A proline, its ring locked onto its own backbone, sits between an aspartate and an alanine in a loop of the target. That target is the bacteriophage T5 Orf172 DNA-binding domain-containing protein from Paramuricea clavata, possibly just one domain of it, and the binder is a nanobody. All structures and binding effects here are computed, not measured in a laboratory.

Target sequence: MQASPFQLCAAGSAFGPGCVYVMSYTHYRTNYYKIGCTSRDPNLRLKEIQRSEGNPAIMLVGFVNANEMNGAETAAQQAVIANGLVKDPARGGATDWFIGSLTPQQVLDVVRRAVYNYNRR

Starting nanobody: QVQLQESGGGLVQAGGSLRLSCAASGTISSNYQSGWYRQAPGKQREWVAGIDTGGFALYADFVKGRFTISRDNAKNTVFLQMNSLKPEDTAVYYCNRVYSVGGKIYNPWGKGTQVTVSS

Backbone model:
Amino acid sequence: MQASPFQLCAAGSAFGPGCVYVMSYTHYRTNYYKIGCTSRDPNLRLKEIQRSEGNPAIMLVGFVNANEMNGAETAAQQAVIANGLVKDPARGGATDWFIGSLTPQQVLDVVRRAVYNYNRR
Amino acid sequence: QVQLQESGGGLVQAGGSLRLSCAASGTISSNYQSGWYRQAPGKQREWVAGIDTGGFALYADFVKGRFTISRDNAKNTVFLQMNSLKPEDTAVYYCNRVYSVGGKIYNPWGKGTQVTVSS
Repeated sequence: MQASPFQLCAAGSAFGPGCVYVMSYTHYRTNYYKIGCTSRDPNLRLKEIQRSEGNPAIMLVGFVNANEMNGAETAAQQAVIANGLVKDPARGGATDWFIGSLTPQQVLDVVRRAVYNYNRR
Repeated sequence: QVQLQESGGGLVQAGGSLRLSCAASGTISSNYQSGWYRQAPGKQREWVAGIDTGGFALYADFVKGRFTISRDNAKNTVFLQMNSLKPEDTAVYYCNRVYSVGGKIYNPWGKGTQVTVSS
């Protein structure tokens, strides 16, 4: 079996790439999105978030590799706000949870485009 | 369209208490998220507390257990109980909500209520 593409990032990651991920769940017909970054396998990050939120229904929609993950995360969050997502006021402040009417795939497409553009800077 | 109105602000001495209310007109659905924010002169607006549809509350770190957000769905009102007030809490306090109707997301904000804490 091939090593996970995130194994190198986890092993020495002070300078390594990461990814920007989109996670989602639906509650009362409203879609919630977490847009964040990690230098580890986003599936491991998903399990941590499911536990910390107490919500096993949170799903990984997708991710996109980033050469510099913190700046790419910021660009992705700005892009989803520009596309009509709003910060969840129940989690506002330092949270990266958003609410919106876009489908999970539409949110992922916005994020991928923003990170692609950020990577080319 | 839901319109929001904050009330309960005013002048209070440090260590005192105030209870802010955010009343909504229009829809009476309880399926919304709500938050309190504040903005002091010359500063950016910052999140204070939030409450979800199920009544779970979260707070900014600076609250340190001094404030309590709650909701009364029958009155269509969200409250912020503010205890042990400090001069640093002086700001205009705003409430908002986020809810969905017919697949469209609405994010109304109130006009704000002034809280002034004298030292």

Numbering runs sequentially along each chain and follows no antibody scheme. Every mutation is in the binder, and each mutant is compared with the working design, the best so far. At first that is the starting nanobody, which has no reliable predicted position on the target.

## Mutant 1: Gly50Asp

On this prediction, Gly50Asp would make binding weaker. It puts a negative side chain in CDR2 where there was none. Neither version docks convincingly, so contacts cannot explain the difference. Gly50 stays.

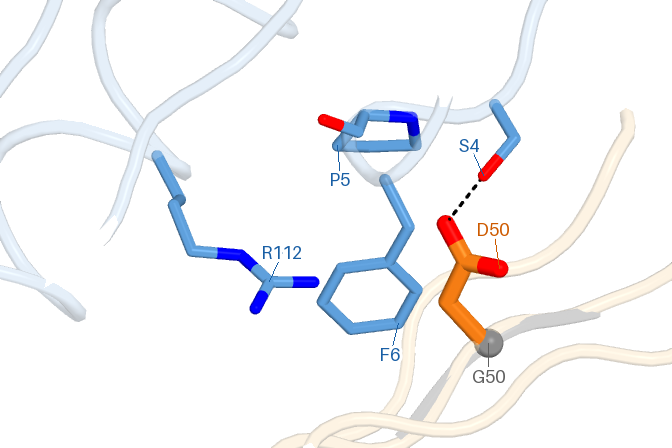
Gly50Asp, with the old binder laid onto the new pose, shows the old side chain in gray, the new in orange, and target Ser4, Pro5, Phe6 and Arg112 in blue. The close-ups each come from a single predicted structure, whose polar contacts are dashed; only those that persist from model to model count as bonds in the text.

## Mutant 2: Ile105Tyr

If Ile105Tyr is introduced, binding is predicted to improve. The nanobody now takes up a defined position, with Tyr105 in CDR3 lying against target Ile99, Gly100 and Ser101, where a strand runs into a loop. A flat ring probably suits this patch because it can cover both the isoleucine and the backbone that glycine leaves exposed. This becomes the working design.

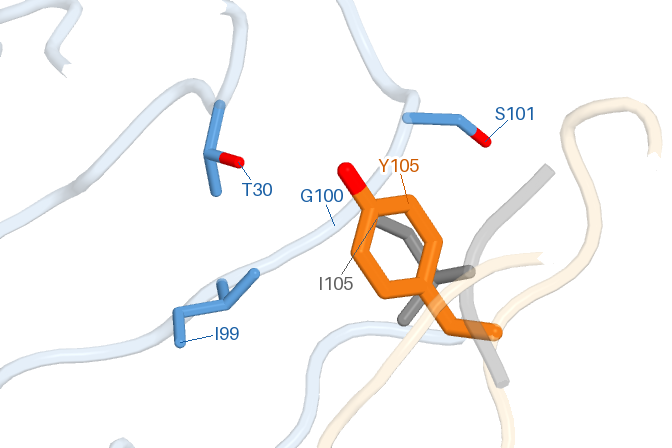
Ile105Tyr is shown with target Thr30, Ile99, Gly100 and Ser101.

## Mutant 3: Thr53Ser + Asn96Ile + Tyr105Arg

In the Thr53Ser + Asn96Ile + Tyr105Arg mutant, predicted binding is far weaker than in the working design. Binder Thr53 rests on target Tyr28, Asn96 on target Pro89, and Tyr105 on the Ile99 patch; after the changes, no dependable pose remains. Trading the ring for a flexible, charged chain is a plausible cause, but the other mutations may contribute. None is kept.

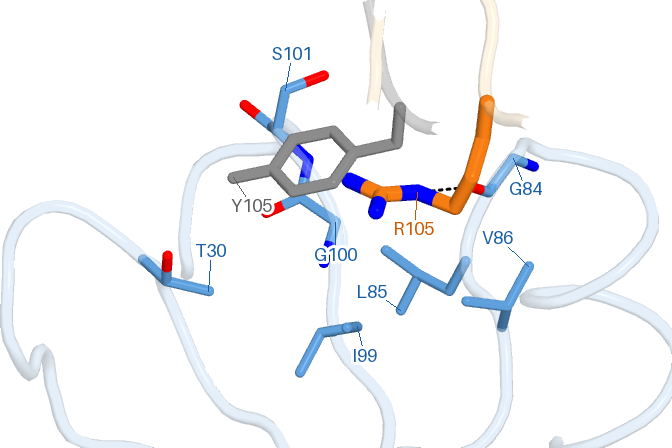
Tyr105Arg is shown with target residues including Val86, Ile99, Gly100 and Ser101.

## Mutant 4: Gly50Met + Asn96Ile + Tyr105Thr

Gly50Met + Asn96Ile + Tyr105Thr would, on this prediction, make binding much weaker. In the working design, Gly50 grazes target Pro89 and Ala90, and Asn96 also meets the proline. The mutant adds hydrophobic bulk beside that loop while shrinking the side chain over target Ile99, and it fails to settle. Crowding and lost coverage are both possible causes. It is discarded.

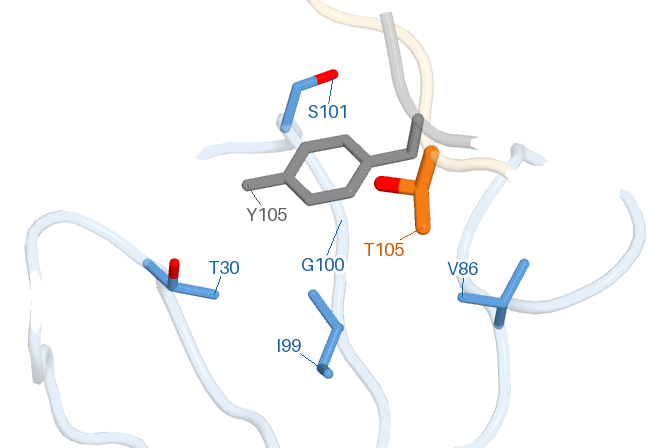
Tyr105Thr is laid onto the earlier pose, with target Thr30, Val86, Ile99, Gly100 and Ser101.

## Mutant 5: Gly50Ser + Asp52Ser + Arg97Leu

With Gly50Ser + Asp52Ser + Arg97Leu, binding is expected to weaken sharply. The original contacts are all light: Gly50 with target Pro89 and Ala90, Asp52 with target His27 and Ala90, and Arg97 with target Pro89. Yet the docking becomes uncertain, even with Tyr105 intact. These residues may matter more for shaping the binder's surface than for touching the target, and all are retained.

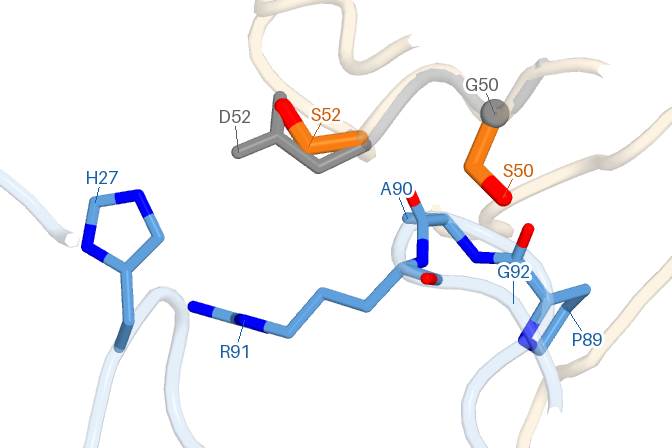
Gly50Ser and Asp52Ser are laid onto the earlier pose, with target His27 and Pro89 to Gly92.

## Mutant 6: Asn31Glu + Gly54Ser + Tyr105Asn

The Asn31Glu + Gly54Ser + Tyr105Asn mutant is modelled to bind far more weakly than the working design. Asn31 in CDR1 hydrogen-bonds to the backbone of target Tyr28, and Gly54 in CDR2 brushes the same residue. The mutant disturbs that edge and also leaves a small polar group to cover target Ile99. It has no clear pose, the blame cannot be divided, and it is dropped.

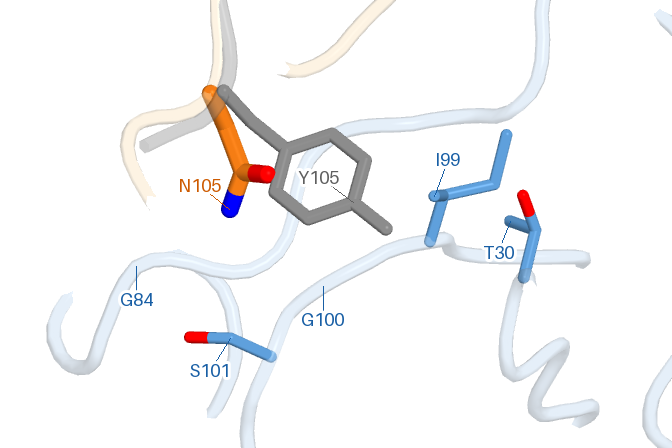
Tyr105Asn is laid onto the earlier pose, with target Thr30, Gly84, Ile99, Gly100 and Ser101.

## Mutant 7: Asn31Tyr + Gly54Asp

The prediction for Asn31Tyr + Gly54Asp is much weaker binding. Both positions border target Tyr28, and changing them unsettles the complex while binder Tyr105 is still present. Gly54 may allow a tight CDR2 turn that other residues make poorly, although the new ring at 31 could also be at fault. The working design stands.

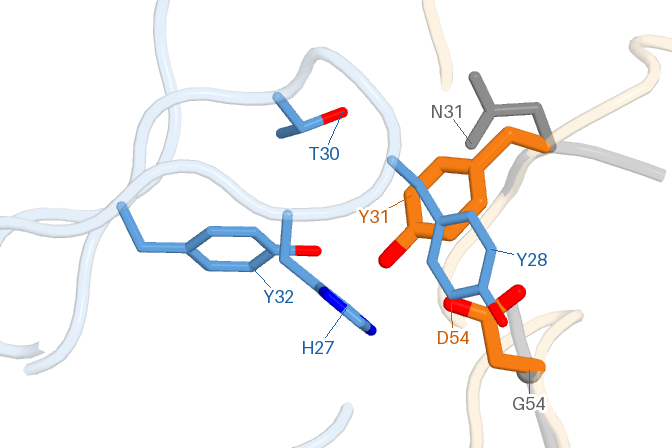
Asn31Tyr and Gly54Asp are laid onto the earlier pose, with target His27, Tyr28, Thr30 and Tyr32.

## Mutant 8: Gln33Ser + Leu58Arg + Asn107Asp

If Gln33Ser + Leu58Arg + Asn107Asp is introduced, predicted binding improves greatly. Gln33 in CDR1 hydrogen-bonds to target Tyr32 and packs against target Pro89, Ala90 and Ile99. Serine keeps the proline contact and instead hydrogen-bonds to target Asp88 and the Ala90 backbone. Its short reach plausibly lets the loop sit close, with polar partners on either side of the proline.

Arg58 in CDR2 lies against target Arg91 as leucine did, though it brings like charges together. Asp107 in CDR3 rests on target Val86, which asparagine only skimmed. Ser33 offers the clearest chemical explanation, but no mutant isolates it. All three enter the working design.

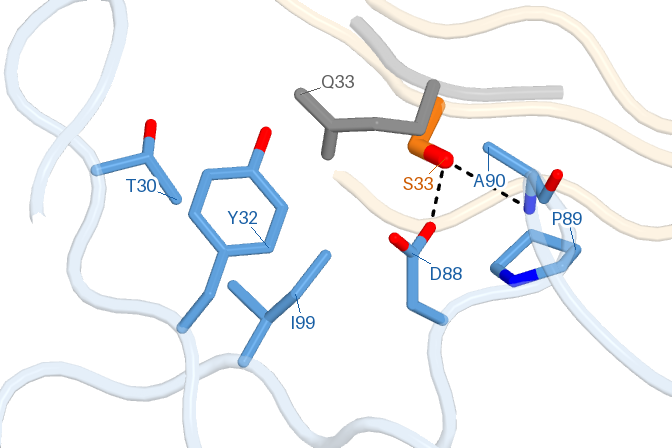
Gln33Ser is shown with target residues including Tyr32, Asp88, Pro89 and Ala90.

## Mutant 9: Ser34Phe

In the Ser34Phe mutant, computed binding is far weaker than in the working design. Ser34 in CDR1 makes only glancing contact with target Pro89 and Ala90, and with phenylalanine there the nanobody finds no firm position. The large side chain probably crowds the loop or distorts the binder around Ser33. Serine stays.

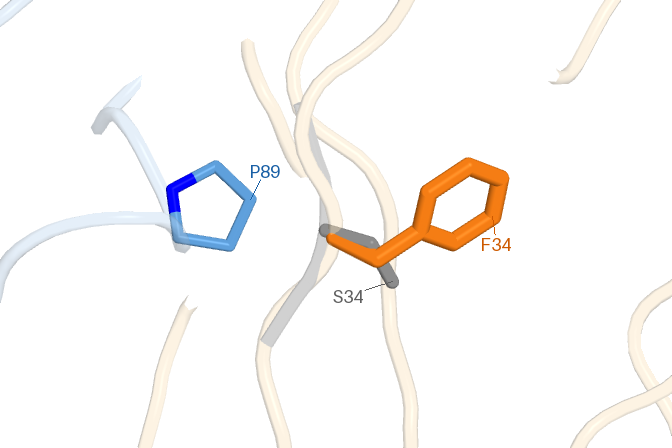
Ser34Phe is laid onto the earlier pose, with target Pro89.

## Mutant 10: Ser34Lys + Asn96Asp + Tyr105Gly

On this prediction, Ser34Lys + Asn96Asp + Tyr105Gly would weaken binding severely. Ser34 and Asn96 both neighbour target Pro89, whose nonpolar ring offers nothing to a charge. Glycine also removes the side chain that now spans target Val86, Ile99, Gly100 and Ser101. Any of these could account for the loss of a credible pose, and the mutant is set aside.

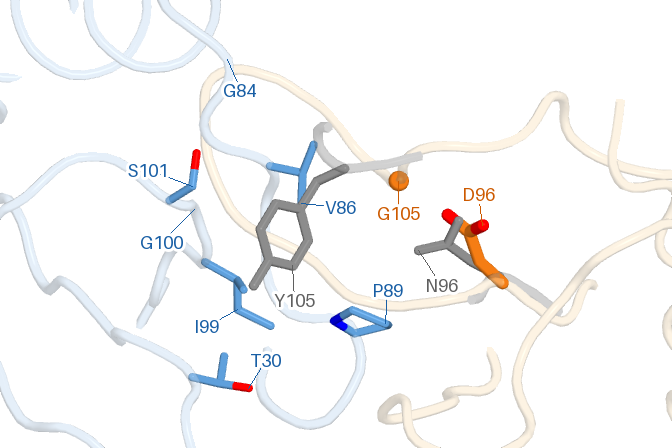
Tyr105Gly and Asn96Asp are laid onto the earlier pose, with target residues including Val86, Pro89 and Ile99.

## Mutant 11: Gly35Arg + Val98Pro

Introducing Gly35Arg + Val98Pro is expected to weaken binding greatly. Gly35 just reaches target Pro89, while Val98 in CDR3 nestles against target Val86, Pro89 and Ile99, a good hydrophobic match. The mutant has no trustworthy placement. Arginine may be too large for the space, and proline may bend the CDR3 backbone out of shape. Neither is carried forward.

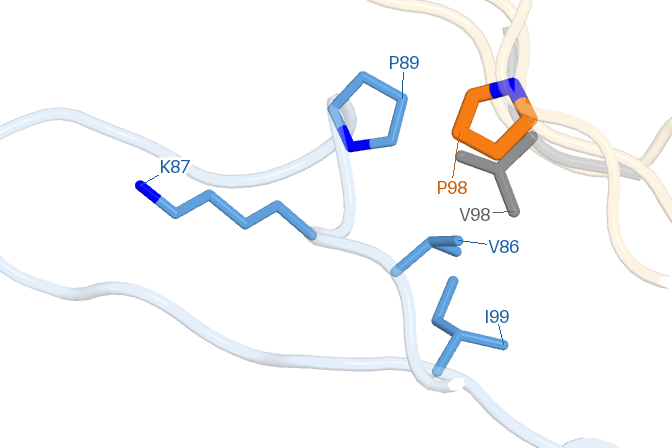
Val98Pro is laid onto the earlier pose, with target Val86, Lys87, Pro89 and Ile99.

## Mutant 12: Tyr32Val

The Tyr32Val mutant is predicted to bind more strongly than the working design. The binder's Tyr32, in CDR1, has no consistent contact, whereas valine lightly touches the target's Thr30, Tyr32 and Ile99. Meanwhile, binder Trp47 loses its packing on target Ala90. These small shifts do not fully explain the gain; a compact side chain may simply fit better against the target's strands. Val32 joins the working design.

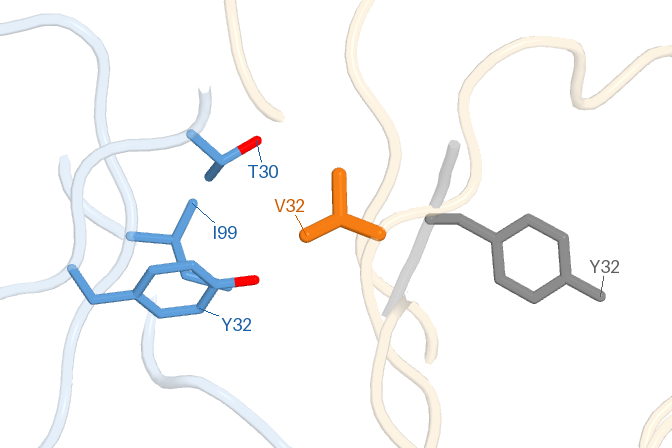
Binder Tyr32Val is shown with target Thr30, Tyr32 and Ile99.

## Mutant 13: Gly54Gln + Val98Phe

Gly54Gln + Val98Phe would make binding far weaker, according to the prediction. Gly54 lies at the fringe of target Tyr28, Val98 sits against target Val86 and Pro89, and the mutant no longer docks reliably. Phenylalanine preserves hydrophobicity but may overfill the space, while glutamine may strain the CDR2 turn. Both original residues stay.

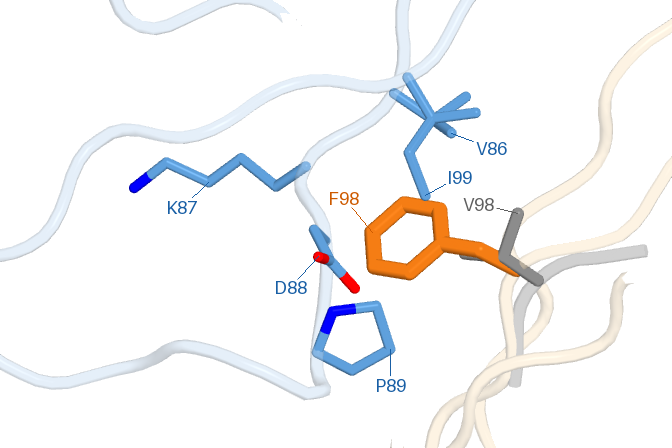
Val98Phe is laid onto the earlier pose, with target Val86 to Pro89 and Ile99.

## Mutant 14: Gly50Met

If Gly50Met is introduced alone, modelled binding weakens sharply. Glycine's faint contact with target Pro89 and Ala90 gives way to an undefined pose. Aspartate, serine and methionine differ widely in chemistry, yet each appears here only in poorer designs. This suggests that the loop needs the room glycine leaves. Gly50 remains.

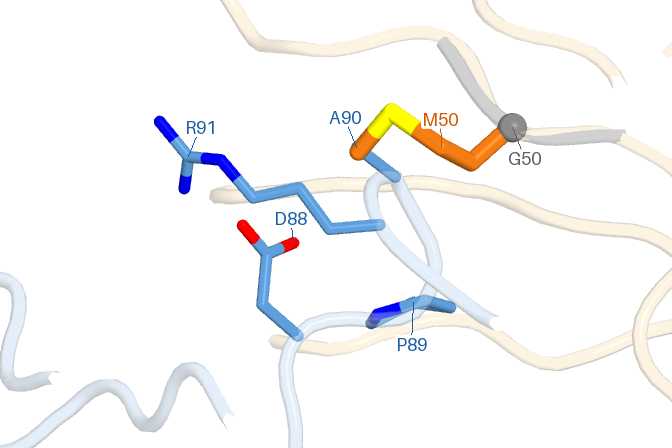
Gly50Met is laid onto the earlier pose, with target Asp88, Pro89, Ala90 and Arg91.

## Mutant 15: Gly35Phe + Asp52Val

In the Gly35Phe + Asp52Val mutant, expected binding is much weaker than in the working design. Gly35 skims target Pro89 and Asp52 skims target Ala90, and with the hydrophobic replacements no convincing complex emerges. As with arginine, bulk at 35 could obstruct the proline, though losing Asp52 may matter too. The pair is rejected.

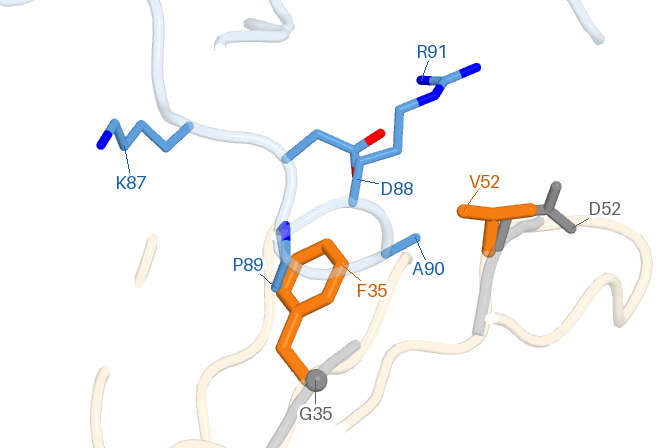
Gly35Phe and Asp52Val are laid onto the earlier pose, with target Lys87 to Arg91.

## Mutant 16: Asn31Ile + Thr53Tyr

On this prediction, Asn31Ile + Thr53Tyr would make binding stronger. By now Asn31 has no persistent target contact, and isoleucine gains none. Tyr53 packs against target Tyr28 as threonine did, presumably offering that ring a broader surface. Binder Tyr105 gives up its contact with target Val86. The aromatic pairing is the more visible explanation, but an indirect effect of Ile31 cannot be excluded. Both are kept.

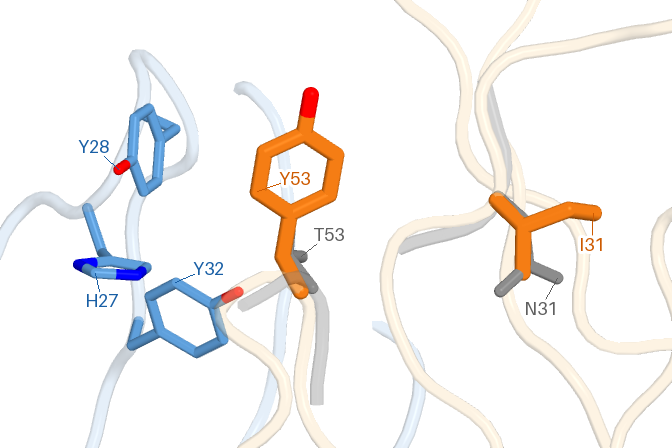
Thr53Tyr and Asn31Ile are shown with target His27, Tyr28 and Tyr32.

## The resulting design

Mutant 16 is the best design overall, with a confidently modelled interface and far stronger predicted binding than the start. It carries Asn31Ile + Tyr32Val + Gln33Ser + Thr53Tyr + Leu58Arg + Ile105Tyr + Asn107Asp.

Final nanobody: QVQLQESGGGLVQAGGSLRLSCAASGTISSIVSSGWYRQAPGKQREWVAGIDYGGFARYADFVKGRFTISRDNAKNTVFLQMNSLKPEDTAVYYCNRVYSVGGKYYDPWGKGTQVTVSS

In this model, framework Tyr37 packs on target Pro89. Framework Trp47 hydrogen-bonds to that proline's backbone and lies along target Arg91, Gly92 and, once again, Ala90. Binder Arg58 forms a salt bridge with Glu53 in a target helix, which may offset its closeness to target Arg91. In CDR3, the Gly103 backbone hydrogen-bonds to target Ser101, and Tyr105 also reaches target Thr30.

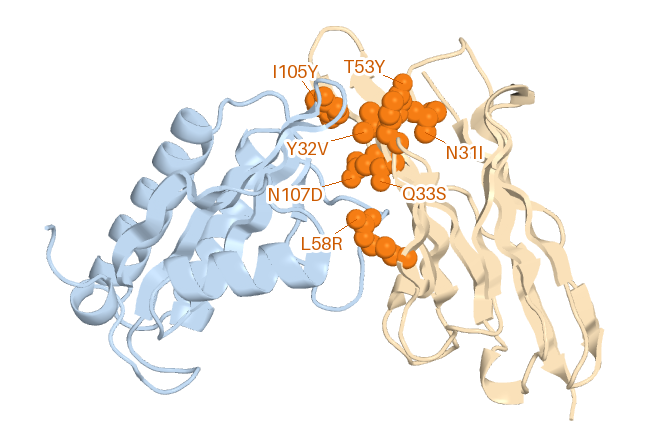
The whole final complex shows the target in pale blue, the binder in pale orange, and side chains that differ from the start as orange spheres.

## What this target wants

The predictions favor a close-fitting cradle for target Pro89, lined by binder Tyr37, Trp47, Asn96 and Val98, with a small hydrogen-bonding residue at 33 for target Asp88 and Ala90. They favor tyrosine at 105 over target Ile99 to Ser101, and compact valine at 32. With less certainty, since these changes come in groups, they favor an aromatic ring at 53 against target Tyr28, arginine at 58 near target Glu53, and aspartate at 107 beside target Val86.

They disfavor filling the space around the proline loop: Ser34Phe and Gly50Met each cost the pose on their own. Gly35, Asp52, Gly54, Asn96, Arg97 and Val98 are also best retained, although they are changed only in combinations. On this target, a lightly touching residue is often better left small.